# A minibinder interface with glucosamine 6-phosphate N-acetyltransferase

The target is glucosamine 6-phosphate N-acetyltransferase from Rhabditina, an enzyme of the pathway that makes UDP-N-acetylglucosamine.

Target sequence: MVPPVFTSSPTEYRPDENSEEECAPITPTTKGSSFLFDSSILADEIVGHVPNGLRVRPLHIDDYDKGFLHVLSQLTSVGEIDRSSWEWRFRSMQRTIPSTYFVCVVEELDSTRVVGAATLVLEWKFIHSAGSRGRVEDVVVDESMRGKKLGVLLNDVLVRLAKQMGVYKVSLECNDKLIPFYEQFGYKKDAGNNFLVQRFDGHSKM

Starting binder, 74 residues: MEYPEFTKEEIEKILEILKKNDESDYEYLKEKTEEYEEEYEEDEIDYRKLFFDFLEDVDILAIQKNEELSKILN

The two are predicted to dock like this:
Amino acid sequence: MVPPVFTSSPTEYRPDENSEEECAPITPTTKGSSFLFDSSILADEIVGHVPNGLRVRPLHIDDYDKGFLHVLSQLTSVGEIDRSSWEWRFRSMQRTIPSTYFVCVVEELDSTRVVGAATLVLEWKFIHSAGSRGRVEDVVVDESMRGKKLGVLLNDVLVRLAKQMGVYKVSLECNDKLIPFYEQFGYKKDAGNNFLVQRFDGHSKM
Amino acid sequence: MEYPEFTKEEIEKILEILKKNDESDYEYLKEKTEEYEEEYEEDEIDYRKLFFDFLEDVDILAIQKNEELSKILN
């Protein structure tokens, strides 16, 4: 047992580099966690029904080796990402305060492979009484998962998660003909508002 | 707001684009199309429902990032 426990006074506190029982935060800033965010956030009522043999969980640092980037490459160009770049990006997202990036994956239990992914990004605002809004991005399902409606599952999970996080709205971008598809999840076209883009070229690979 | 209908011609154009770019999605949409063509007369086929059934399994956001597909879907 490490005997010295300093007082709660900040001026008297000396961090013990070898202290094992110091309360580490279990909050969004927890270093060393292998999950992108706290798994308990994906409670059963957020996740809903999941087909047998699958589960929904946060992105894990080891998903680099379990096919996450392969599944994502079905969405768009991923390029080559070495392990150090992967870990740097993972930790950059993980260490946001408050937690801002909720990358969820579908894991196939037998193989431990990632077979689906979806991202909710929070945008912290001063408007709406210092509120927040969510954006759904990068929903992708592996080609091996036909017939399981995982695209529907992931969209439902992200909308429920956004509600749980207390956003004043959640949004996504979609093609005109696909608006009715997304209405099943509660979205409506935001009439009168446009999405405008400026591309910074000659490296439009992202 | 009334949403644009999906036509047989649009599904055929989508299949052509997928064949060049994503053989797995091409084969799956082709399979769905053949299933509908076997079950229904051509004038009975709901091409929107056909395409949305395809989308429930295949992530729709990946399709949206394809520039050629976006021209058909807008």

The site spans target residues Q74–T76, a stretch from V139 to V152 that includes basic R146 and K149, and the loop and helix from E173 to E183. All structures and outcomes here are computed, and none is measured. Each candidate carries substitutions in the binder and is compared with the current lead, initially the starting design.

## The binder's ends and flanking contacts

L61F/L73Q ranks worse than the starting design. Binder L61 only grazes target D138 and V139, while L73 rests on target N175 and forms backbone hydrogen bonds with D176 and K177. The candidate has no reliable pose, so its new contacts are unknown.

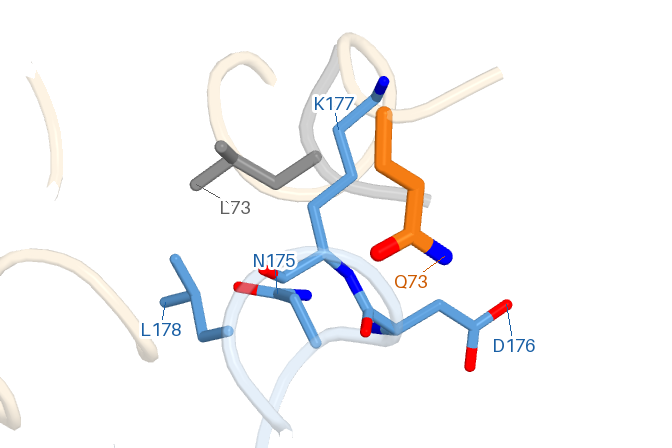
L73Q laid onto the earlier pose near target N175–L178, with the old side chain gray, the new one orange and target residues blue. Each close-up shows one of several predicted models, with close polar atoms joined by dashes; the text goes by what most predictions agree on, which may be fewer bonds.

Computed binding also goes down with Y28F/L73A. The substitutions remove the hydroxyl from the ring lying against target R146 and shorten the side chain on N175. No dependable pose emerges. Loss of leucine 73, shared with the previous candidate, is a plausible cause.

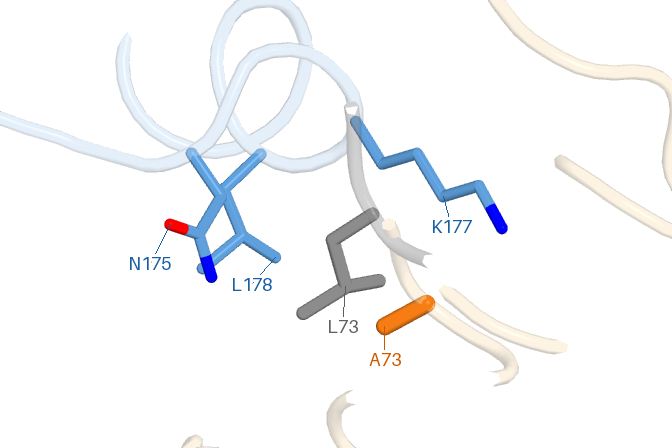
L73A beside target N175, K177 and L178.

Y3F/S70L is disfavored by the calculation, and its placement is uncertain. Binder Y3 covers target I179 and P180 and hydrogen-bonds to E183, while S70 hydrogen-bonds to target N175. Both substitutions remove a hydroxyl, suggesting that polar contacts matter at one or both positions.

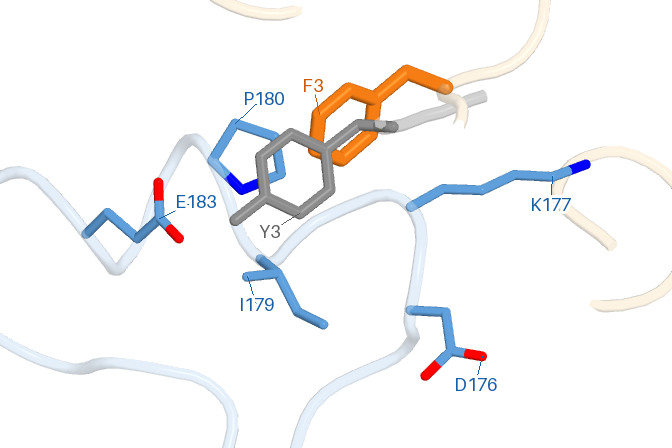
Y3F near target I179, P180 and E183.

Predicted affinity is far lower for V58E/I72D. Binder V58 and I72 merely brush target R146 and K177, respectively. Acids might seem suited to these basic neighbors, yet no convincing pose forms. The lost hydrophobic side chains may instead support the binder's own structure.

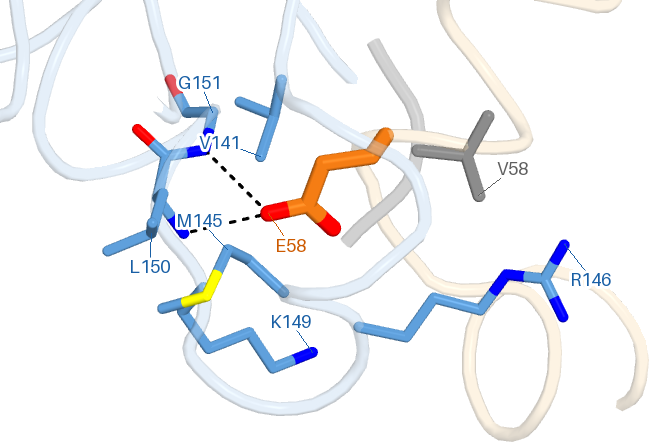
V58E near target V141, R146 and K149.

E10K/F51S scores far below the current lead and has no settled pose. Binder E10 forms a salt bridge with target K177, which a lysine would be expected to repel. Serine also gives up the ring that F51 lays against target L178. Either change could be responsible.

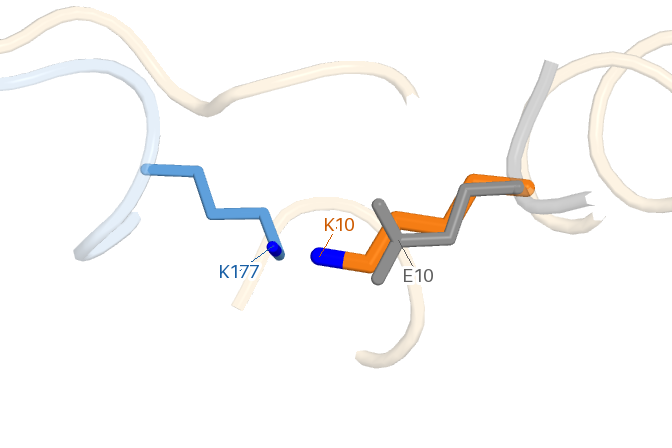
E10K laid onto the earlier pose beside target K177.

## The central helices and their surroundings

Computed binding goes up with E56A/D59N, which becomes the current lead. Binder E56 lies against target K149, V152 and F181 and forms a salt bridge with K149. Alanine keeps only the K149 packing and a backbone hydrogen bond to G151, but binder D53 takes up a salt bridge with K149.

Where D59 rests on target V140 alone, N59 also reaches Q74 and L75 and hydrogen-bonds to the backbone of Q74 and V141. An amide can donate hydrogen bonds that a carboxylate cannot, which may contribute, although the two substitutions are not tested separately.

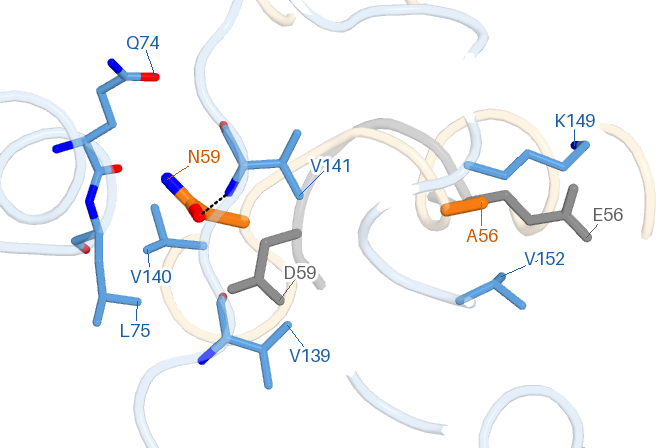
E56A and D59N among target Q74, L75, V140, V141, K149 and V152.

N66G/L73Q ranks far worse than this new lead and cannot be placed reliably. Binder N66 has no consistent target contact, though glycine could loosen its loop. Glutamine again replaces the leucine that lies on target N175.

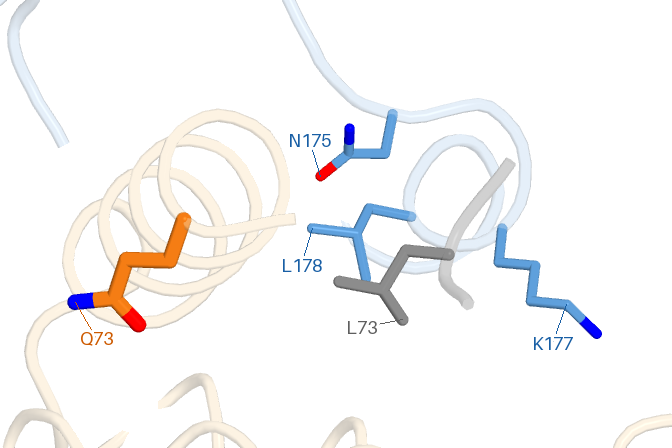
L73Q laid onto the earlier pose near target N175, K177 and L178.

Predicted affinity is lower with R48H/F52H/Q64G, whose pose is unresolved. Binder R48 just reaches target P180, and F52 covers L178, P180 and F181. Binder Q64 sits against target C174, N175 and L178 and hydrogen-bonds to Y182 and the E173 backbone. Glycine removes that side chain and tends to destabilize helices, making it a likely but unproven contributor.

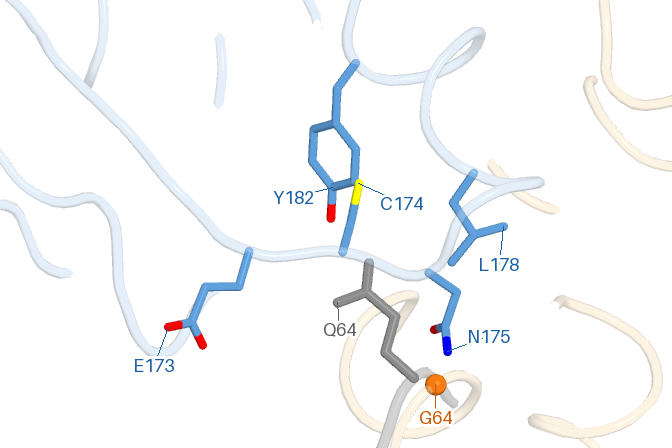
Q64G near target E173, C174, N175, L178 and Y182.

L55V/A56T scores below the current lead. Binder L55 spans target L178 and F181, whereas valine reaches only F181. Threonine adds contact with target V152 but loses the backbone hydrogen bond to G151, and the salt bridge from binder D53 to K149 disappears. New contacts at binder V58, I60 and L61 apparently do not compensate. Both replacements are beta-branched and may suit this helix poorly.

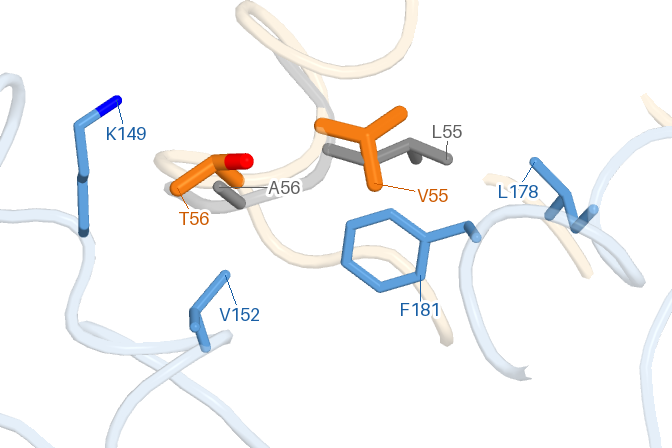
L55V and A56T beside target K149, V152, L178 and F181.

## Around target K177 and R146

The calculation strongly disfavors E10G/D25L/F51V/L73Q and finds no credible pose. The candidate removes the acids that pair with target K177 and R146, shrinks the side chain on L178 and replaces the leucine on N175. The loss cannot be assigned to any one change.

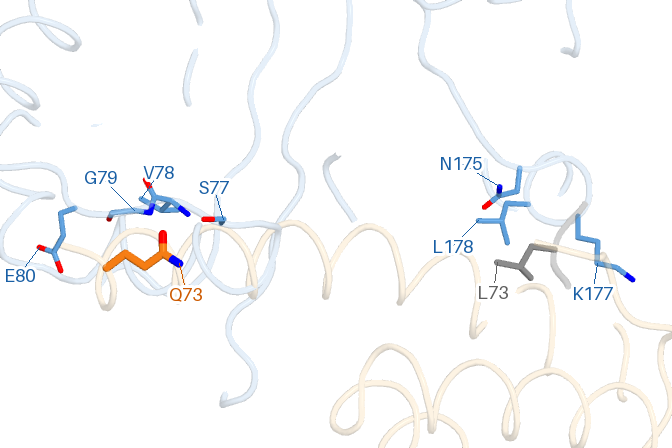
L73Q laid onto the earlier pose, with target S77–E80, N175, K177 and L178.

E10D/R48Q ranks better, and both substitutions are carried forward. The shorter aspartate preserves the salt bridge with target K177, while glutamine settles against P180, which arginine only skims. Removing a positive charge near K177 may also help. Elsewhere, binder D57 gains a salt bridge with target K149, although N59 and L61 lose their packing against L75.

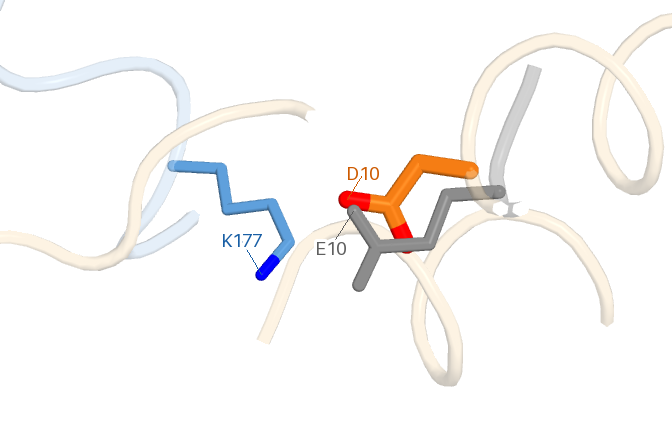
E10D beside target K177.

Computed binding goes sharply down with E5N/D10Q/A56Y/V58K, and the pose becomes uncertain. Binder E5 makes only marginal contact with target K177, but D10Q neutralizes that lysine's salt-bridge partner. Tyrosine may crowd the backbone contact with target G151, and K58 introduces a positive charge near R146. Since glutamate at 58 also appears in a much poorer candidate, charge repulsion alone is an incomplete explanation.

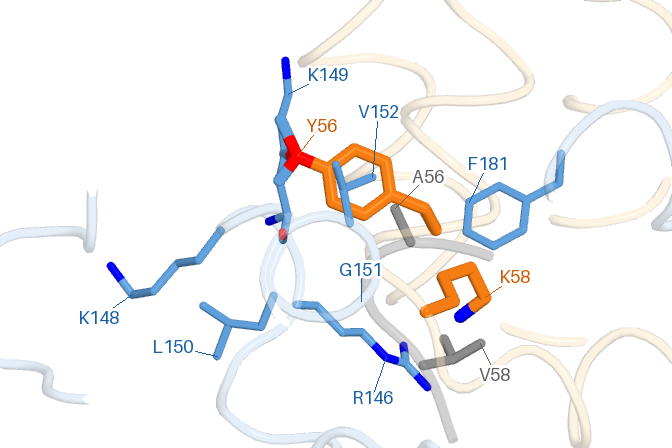
A56Y and V58K near target R146, K149, G151, V152 and F181.

## Along target N175–F181 and away from the contact surface

Predicted affinity is much lower for S70T/L73D, which has no trustworthy pose. In the current lead, binder S70 only grazes target N175, whereas L73 lies against it and bonds to the D176 and K177 backbone. Aspartate could in principle keep those backbone bonds, so the hydrophobic side chain may be what positions this end of the binder.

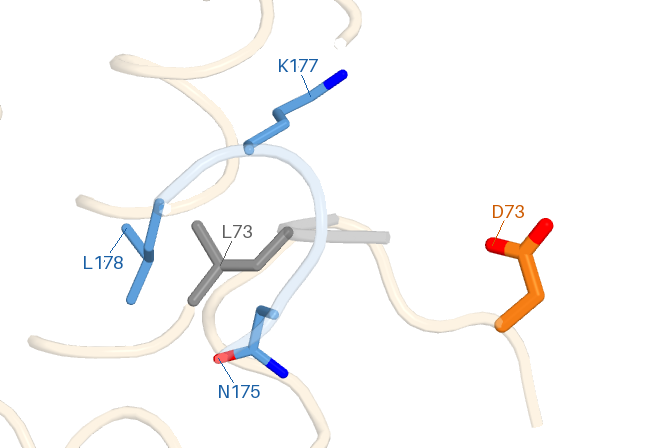
L73D laid onto the earlier pose near target N175, K177 and L178.

E5L/F6M/F52N is favored by the calculation and becomes the current lead. Binder L5 lightly touches target K177 and P180, and M6 retains the packing on K177. N52 keeps only F181 of the surface that phenylalanine covers, and binder F51 loses contact with L178.

In exchange, binder Q48 hydrogen-bonds to the target K177 backbone and L73 gains contact with L178. The smaller residue at 52 may permit this adjustment, but its effect is not isolated.

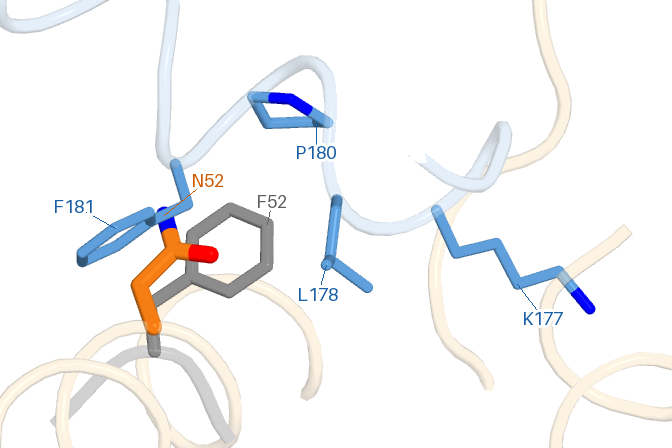
F52N near target K177, L178, P180 and F181.

K13E/I63L/E67P/L69I scores above the current lead and replaces it. None of these positions contacts the target consistently, before or after, so direct contacts do not explain the gain. A shift in the binder's shape is possible: binder N59 regains its hydrogen bond to the target V141 backbone, and Q64 packs and hydrogen-bonds at N175, while some backbone bonds elsewhere are lost.

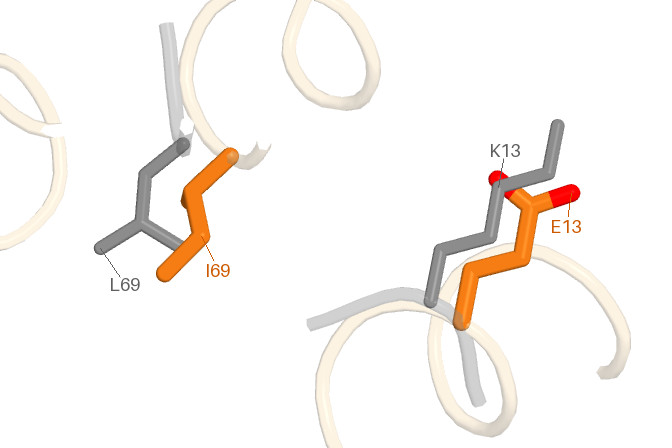
K13E and L69I, with no target residue close enough to be drawn.

F51L/I60L ranks far worse. Binder F51, back against target L178 in the current lead, gives way to a leucine that only brushes K177 and L178. Position 60 contacts target F181 with either side chain. The weaker packing at 51 fits the earlier serine and valine candidates, but the contacts alone hardly account for so large a drop.

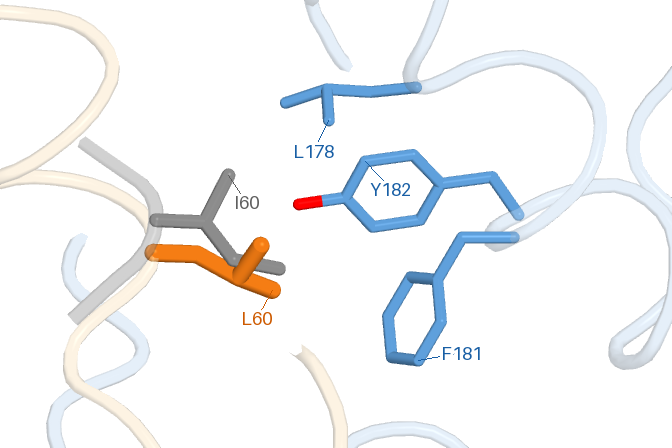
I60L beside target L178, F181 and Y182.

## The selected design

The best design combines E56A/D59N, E10D/R48Q, E5L/F6M/F52N and K13E/I63L/E67P/L69I. It ranks far better than the starting design, and its interface is predicted with confidence.

Final sequence: MEYPLMTKEDIEEILEILKKNDESDYEYLKEKTEEYEEEYEEDEIDYQKLFNDFLADVNILALQKNPEISKILN

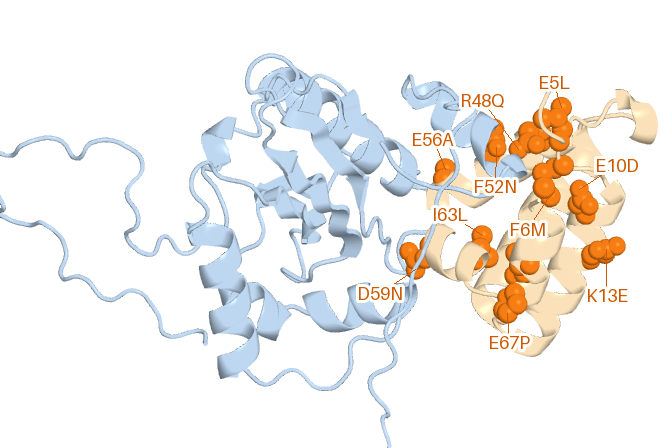
The whole final complex, with the target pale blue, the binder pale orange and side chains that differ from the start as orange spheres.

## What the predictions favor at this site

Every candidate changes several residues, so preferences at single positions are inferences. The predictions favor hydrophobic cover for target L178 and F181, supplied by binder F51, L55, I60 and L73. Every candidate that replaces F51 or L73 ranks worse, whereas position 52 accommodates a smaller, polar asparagine. Binder Y3 covers target I179 and P180 and hydrogen-bonds to E183.

The favored designs pair target K177 with an acid at binder position 10 and target R146 with D25. Binder D57 hydrogen-bonds to the target backbone at G147–K149, and the neighboring position 56 does best as a small alanine. Neutral amides suit binder positions 48, 59 and 64, where they bond to the target backbone at K177, V141 and N175, respectively.

The calculations argue against removing the acid at 10, shrinking F51 or L55, placing threonine or tyrosine at 56, or stripping the polar side chains at 3, 64 and 70. They also disfavor candidates that put charges in place of V58, I72 or L73, even where a basic target residue lies close by.